Nanobody replacements against a RelE/ParE family toxin

The target is a bacterial type II toxin-antitoxin system RelE/ParE family toxin: MVGPGYEVEFRPEAQRDLAAQDKRVAQLVIDRIRWLAEHFDEIRPEPLRGRAWRGVFKLRAGAYRVLYTVSRERRIVSVHRVGHRKDIYRAG

The starting nanobody, numbered sequentially along its chain: EVQLVESGGGLVQTGDSLRLSCAASGSIDSFAAMAWFRQAPGKQRELVARVRFLGEKDYADFAKVRFTISRDTAKQTVYLQMSSLRPEDTAVYYCAVRGGGRTYWGQGTQVTVSS

Computed backbone of the complex, before any changes:
């Protein structure tokens, strides 16, 4: 039995993104991701604009952003990227 | 493919401690958690403990006091420290990795606790 909220998984890119942050930033981001997963049914996800970003959402964590997708059927939040708002939208 | 190698099982006496290790190698599309399960003869496989990527730990009721799960992220390794072992802990212990909506299993390691 899965508890309330969504399961969170991390793509390899997101794992590397988090590992590259200092501990304070990583903890800030982790706390926001945990909150997102626990409350996902109660929030309105913020989608990214444009066809290249279809189905991708962003979560704000201070100056940082978390790019993610979600499967409501499987109740999984999949984290794709973590980075500073100034950098996160660059290709690659 | 993720490959899982368990170690640390064996024959011990009631009251002993034992530390299981599981090393993950290869690649997984996405990562959510690592866990230990066990299966005693004639019983269903059951969760013992789980540690999620973000650090949250969940224990089965029988394990909460006597067992500790931990993860070494640098080595992609999960451990199960088992203390105060009892004959009813006798089982095959399986390492599991959860990711990409799938669960990957190790081959298991036998733990036998004699009186």
């Amino acid at each position: 039995m899965v508890g309330p909220g969504y399961e969170v998984e991390f793509r390899p890119e997101a794992q590397r993104d988090l590992a590259a942050q200092d501990k304070r930033v990583a903890q800030l981001v982790i706390d926001r991701i945990r909150w997102l997963a626990e409350h996902f049914d109660e929030i309105r996800p913020e989608p990214l604009r444009g066809r290249a970003w279809r189905g991708v959402f962003k979560l704000r964590a201070g100056a940082y952003r978390v790019l993610y997708t979600v499967s409501r059927e499987r109740r999984i939040v999949s984290v794709h990227r973590v980075g500073h708002r100034k950098d996160i939208y660059r290709a690659g | 493919e993720v490959q899982l190698v368990e170690s640390g099982g064996g024959l011990v006496q009631t009251g002993d401690s034992l530390r299981l290790s599981c090393a993950a190698s290869g690649s997984i599309d996405s990562f959510a958690a690592m866990a230990w399960f066990r299966q005693a003869p004639g019983k269903q496989r059951e969760l013992v403990a789980r540690v999620r990527f973000l650090g949250e730990k969940d224990y089965a009721d029988f394990a909460k006091v006597r067992f500790t799960i931990s993860r070494d992220t640098a080595k992609q390794t999960v451990y199960l420290q088992m203390s105060s072992l009892r004959p009813e802990d006798t089982a095959v212990y399986y390492c599991a990795v959860r990711g990409g909506g799938r669960t990957y299993w190790g081959q298991g390691t036998q733990v036998t606790v004699s009186s």

All structures and binding effects here are a model's predictions, not measurements.

What happens if the binder takes D29N in CDR1 with G99L and G101E in CDR3?

Result: predicted affinity falls sharply, and no reliable pose emerges. The original residues only graze the target, the glycines near its E9. Added bulk or negative charge beside that glutamate could be responsible, but the replacements cannot be separated.

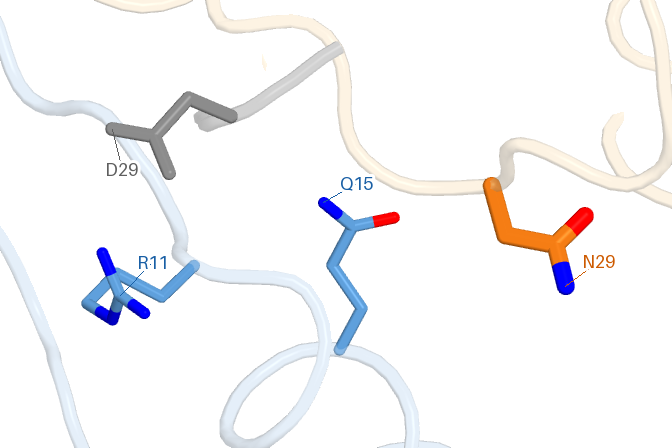
D29N on the earlier pose near target R11 and Q15, with the old side chain gray, the new one orange and target residues blue. Here and below, any dashes link polar atoms that lie close in one sampled model; some don't hold up in repeat predictions, and the text doesn't count them.

How do F53L and E56A in CDR2 fare?

Result: by the model, this candidate is far less likely to bind. Binder F53 rested against target F10, Q15 and L18, and binder E56 formed a salt bridge with target R34. Shrinking one and neutralizing the other plausibly removes both supports, and the pose becomes uncertain.

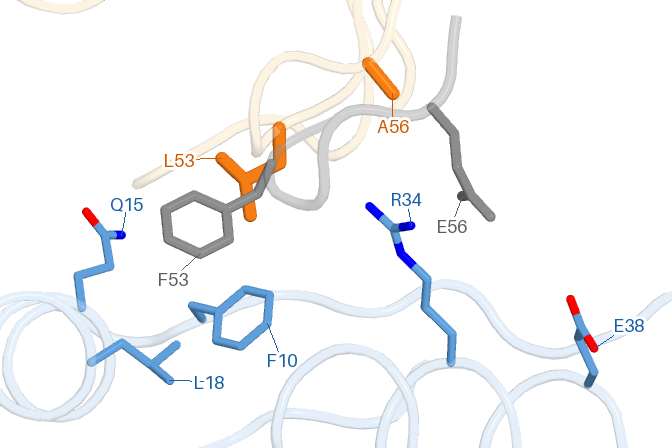
F53L and E56A with target F10, Q15, L18 and R34.

What about F31L in CDR1 with L54F in CDR2?

Result: predicted affinity falls. Binder L31 keeps the backbone hydrogen bond to target F10, and F54 still lies against target F10 and I30. However, position 54 loses its backbone bond to target R34, and binder F53 leaves target L18, suggesting that the new ring may crowd its neighbor.

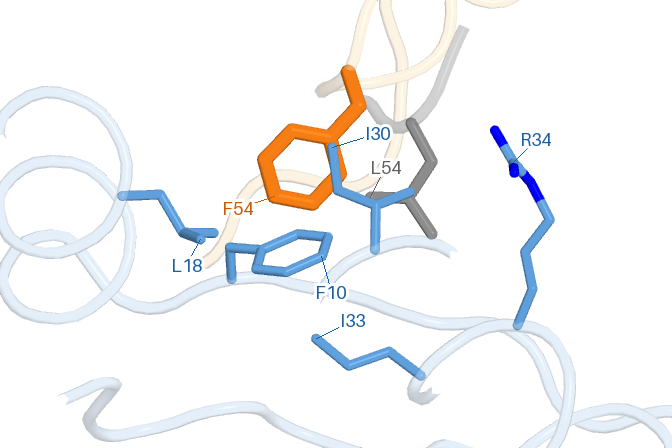
L54F with target F10, L18, I30 and R34.

Suppose the binder takes S30L, F31Y and F53W?

Result: modelled binding becomes much less likely, with no trustworthy pose. The old residues met target E9, the backbone of target F10 and the patch around target L18, respectively. Every replacement is larger, so crowding is a reasonable guess.

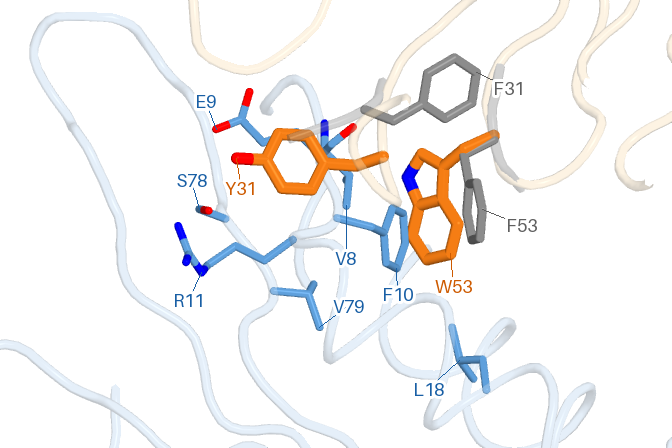
F31Y and F53W on the earlier pose, near target E9, F10 and L18.

And F31W paired with L54M?

Result: a steep fall in predicted affinity. Both original residues contact target F10, and L54 also reaches target I30 and R34. A bulky indole and a flexible methionine may fit there poorly, though the model cannot place this candidate well enough to tell.

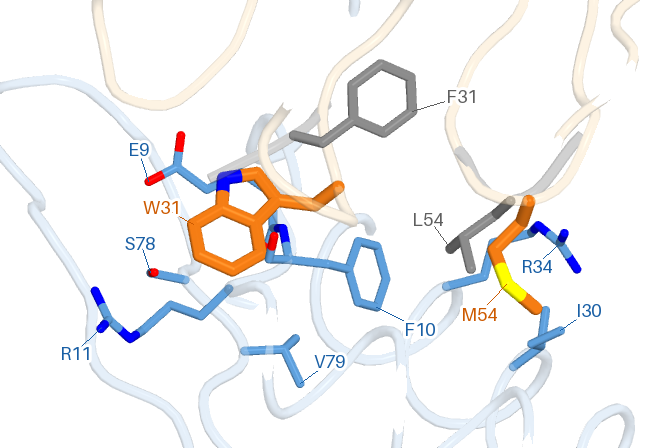
F31W and L54M on the earlier pose, near target F10, I30 and R34.

What do I28Y, G99K and G101L do together?

Result: the model finds binding far less likely and settles on no pose. Binder I28 only brushed target P12, and the glycines made little contact, so lost contacts explain little. CDR3 may need glycine's flexibility.

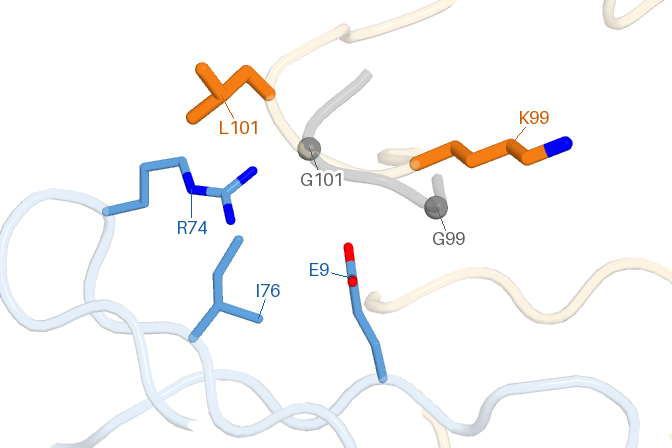
G101L and G99K with target E9, R74 and I76.

What does A32E do on its own?

Result: predicted affinity drops steeply, leaving no dependable pose. The binder's alanine sat against E7 and E9 on a target strand. Glutamate probably brings both excess bulk and charge repulsion to that spot.

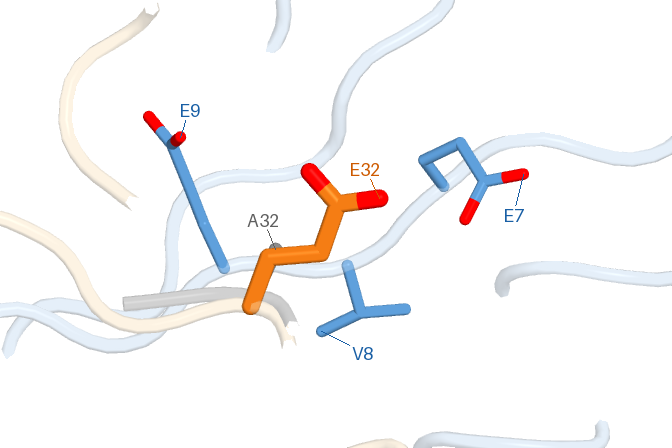
A32E with target E7, V8 and E9.

How does the binder respond to S30R and L54I?

Result: predicted affinity rises, and this pair is carried forward as the running best. Binder R30 adds a salt bridge to target E9 and a backbone bond to target F10, despite approaching the positive target R74. Binder I54 keeps leucine's contacts and also presses against target R34. Nearby, binder I28 gains a backbone bond to target Q15, while D29 and F31 settle against target P12 and Q15. Either replacement, or both, could supply the gain.

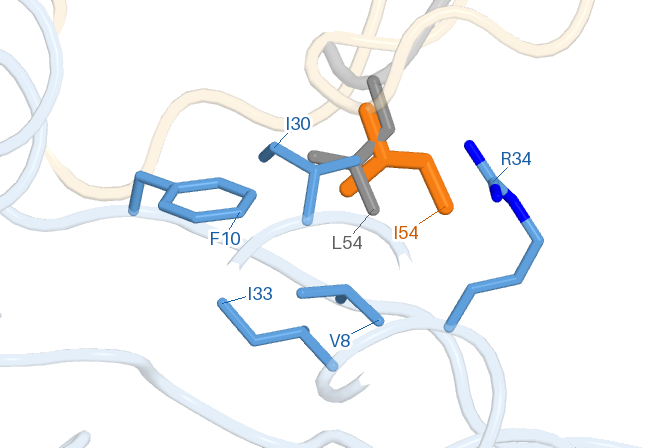
L54I with target F10, I30 and R34.

Starting from there, what about I28V, A32G and R98W?

Result: this candidate is much less likely to bind, by the model, and its pose is unresolved. Tryptophan cannot reproduce the salt bridge from binder R98 to target E7, and glycine removes the methyl group against target E7 and E9. Either loss could matter, as could disturbing the bond from binder I28 to target Q15.

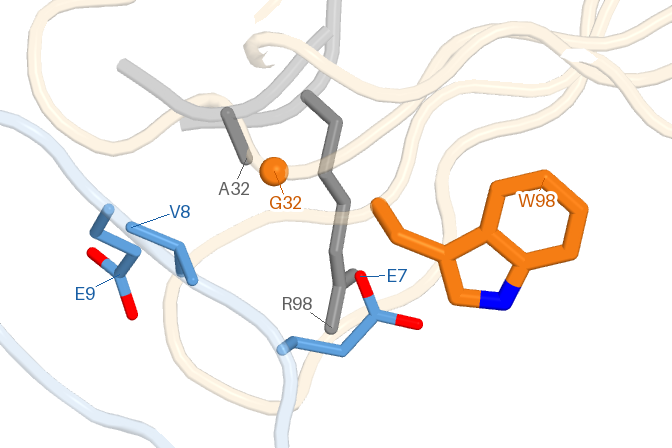
A32G and R98W with target E7, V8 and E9.

What follows from I28R alone?

Result: predicted affinity falls. The arginine merely skims target P12, and the backbone bond to target Q15 is gone. Binder D29 loses its salt bridge to target R11, and binder R30 its backbone bond to target F10. CDR3 gains contacts with target E7 and R74, apparently too little to offset a loosened CDR1.

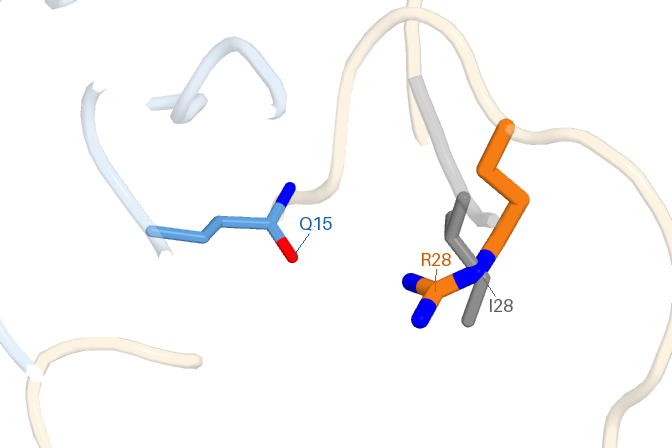
I28R with target Q15.

How do D29Y, R30W and A32D fare?

Result: the predicted loss in affinity is large, and the model finds no convincing pose. The aromatics cannot form the salt bridges from binder D29 to target R11 and binder R30 to target E9. The new aspartate also puts acid where alanine faced target glutamates.

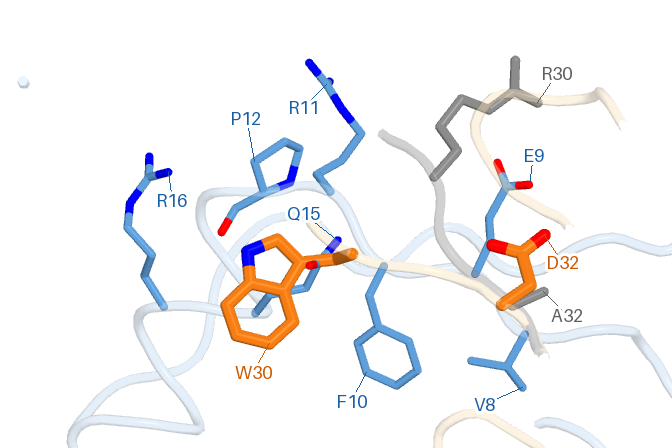
R30W and A32D on the earlier pose, near target E9, F10 and R11.

What if the replacements are R30L, F31D and R98Y?

Result: binding becomes far less likely in the model. With no reliable pose, the explanation rests on the old contacts: the arginines paired with target E9 and E7. Both charges vanish, while an acid replaces the ring that lay against target Q15.

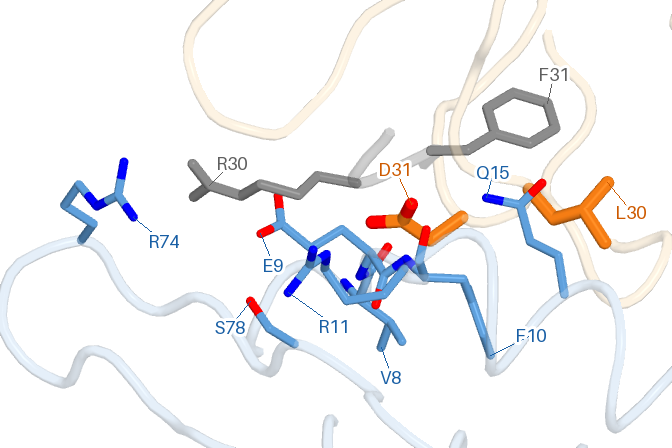
R30L and F31D on the earlier pose, near target E9, F10 and Q15.

And D29L, R30G and F31M, side by side in CDR1?

Result: predicted affinity plunges, and the pose is uncertain. The loop gives up the charges that paired with target R11 and E9, along with its ring against target Q15. Glycine may also loosen the backbone that bonded to target F10.

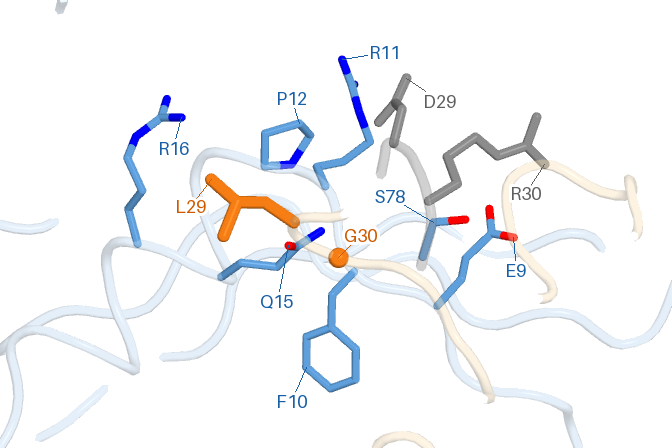
R30G and D29L on the earlier pose, near target E9, F10, R11 and P12.

What comes of D29Q, F53Q and E56T?

Result: by the model, the candidate is far less likely to bind, and cannot be placed reliably. Neutral side chains replace the acids paired with target R11 and R34. Glutamine is also probably a poor substitute for phenylalanine against the hydrophobic target F10 and L18.

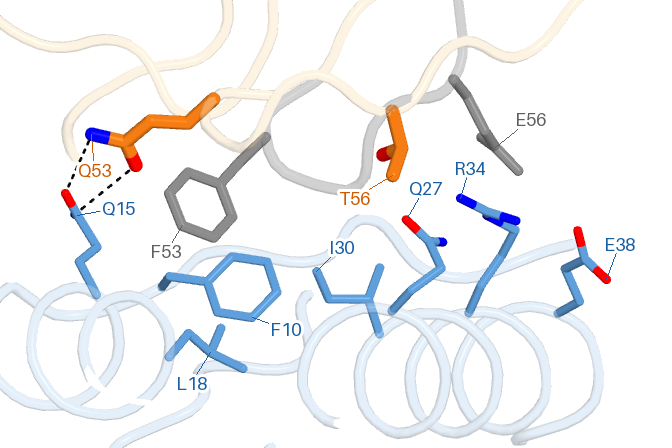
F53Q and E56T with target F10, L18 and R34.

What does the single replacement I54A do?

Result: predicted affinity falls. Isoleucine nestled against target F10, I30 and R34, whereas alanine hardly reaches the latter two and loses the backbone bond to R34. Binder D29 also loses its hold on target R11 and P12. The side chain at 54 seems to help seat the neighboring loop too.

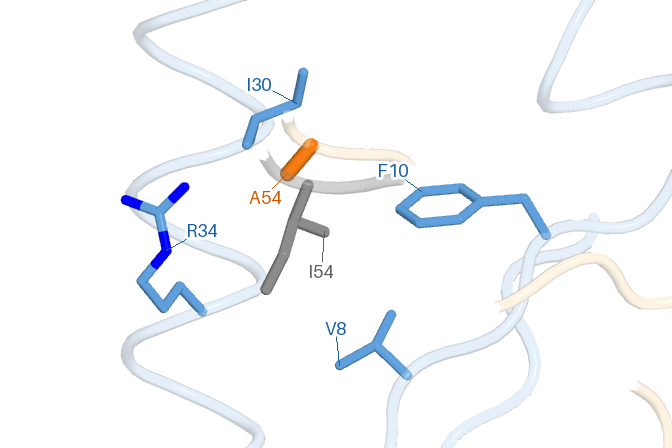
I54A with target F10, I30 and R34.

How about D29G, A32F and G101R?

Result: a large fall in predicted affinity, without a credible pose. Binder D29 can no longer pair with target R11, and a ring must fit where alanine met target E7 and E9. Any attraction between the new arginine and target E9 is apparently insufficient.

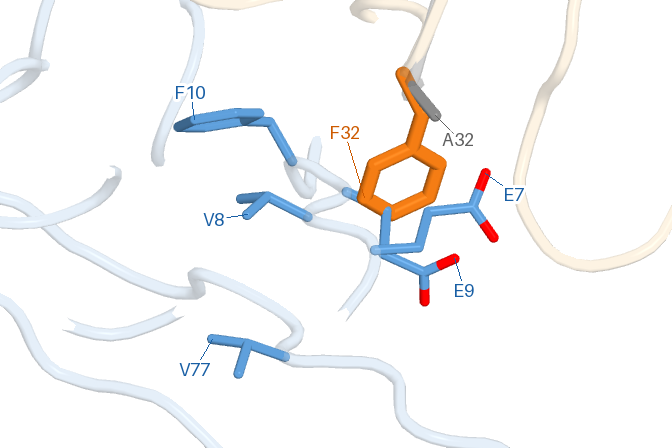
A32F on the earlier pose, near target E7, V8 and E9.

What happens with D29L and A32V?

Result: modelled binding is much less likely, and no firm pose appears. Leucine forfeits the salt bridge to target R11, and even valine may be too large against target E7 and E9. This candidate cannot distinguish those causes.

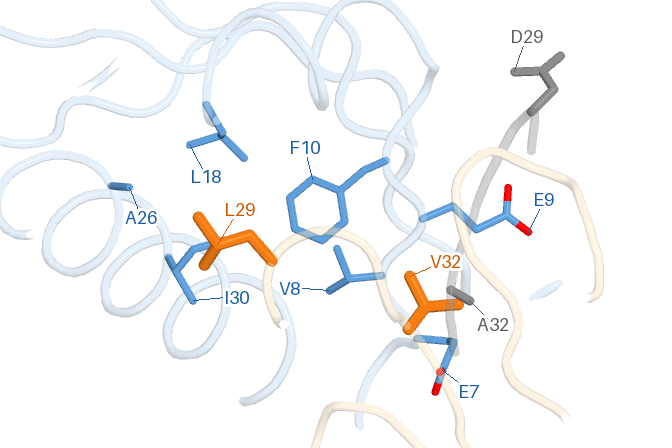
A32V and D29L with target residues including E7, E9 and F10.

What does G55I do in CDR2?

Result: predicted affinity rises, and G55I joins the running best. Glycine had no lasting target contact, while isoleucine lies against Q27 and I30 on a target helix, plausibly covering more hydrophobic surface. Binder F53 shifts from target Q15 toward target V8 and R34. The gain comes even though binder I28 and R30 lose their backbone bonds to the target.

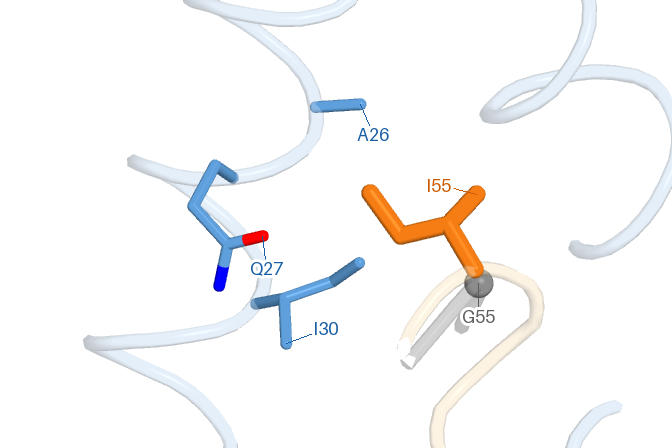
G55I with target A26, Q27 and I30, the old binder laid onto the new pose.

How do F31I, I54V and K57L fare together?

Result: the candidate is more likely to bind, by the model, and becomes the running best. Binder I31 preserves the backbone bond to target F10 and the contact with target Q15. Position 54, by now facing target F10 and Q15, also reaches target L18 as valine, and binder E56 gains contact with target Q27. Position 57 has no persistent target contact before or after. A snugger fit is plausible, but no single replacement can be credited.

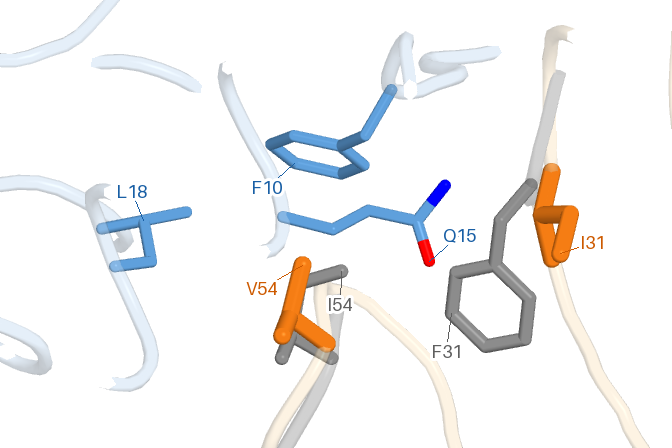
I54V and F31I with target F10, Q15 and L18.

The best design overall carries S30R, F31I, L54V, G55I and K57L. It has a confidently modelled interface and far higher predicted affinity than the start: EVQLVESGGGLVQTGDSLRLSCAASGSIDRIAAMAWFRQAPGKQRELVARVRFVIELDYADFAKVRFTISRDTAKQTVYLQMSSLRPEDTAVYYCAVRGGGRTYWGQGTQVTVSS

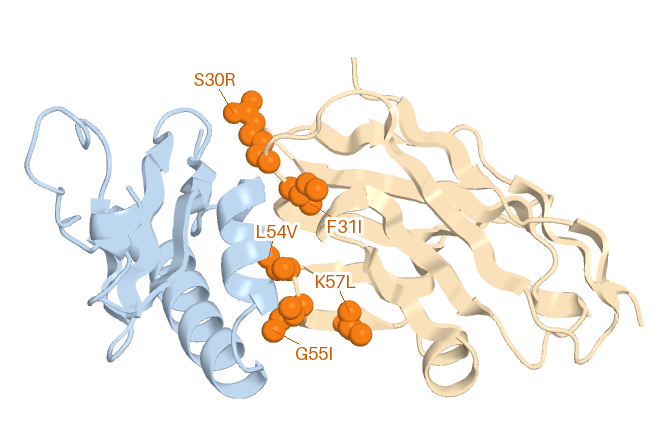
The final complex, with the target pale blue, the binder pale orange and side chains that differ from the start as orange spheres.

What, then, does this target want? Along its acidic strand, the predictions favor binder arginines at 30 and 98, paired with target E9 and E7, and a small alanine at 32. Binder position 31 bonds to target F10 through its backbone and accepts phenylalanine or isoleucine. Binder G100 offers backbone bonds to target E9 and R74.

Over target V8, F10, L18 and I30, the predictions favor a hydrophobic CDR2: phenylalanine at 53, a branched valine or isoleucine at 54, and isoleucine at 55. At the edges, binder E56 pairs with target R34 and bonds to Q27, while framework R71 and T73 meet target Q15.

The clearest things to avoid, each tested alone, are glutamate at binder position 32, arginine at 28 and alanine at 54. Removing the paired charges, including binder D29, or replacing the CDR3 glycines at 99 and 101 also looks unfavorable in the model, although those replacements always came in combination.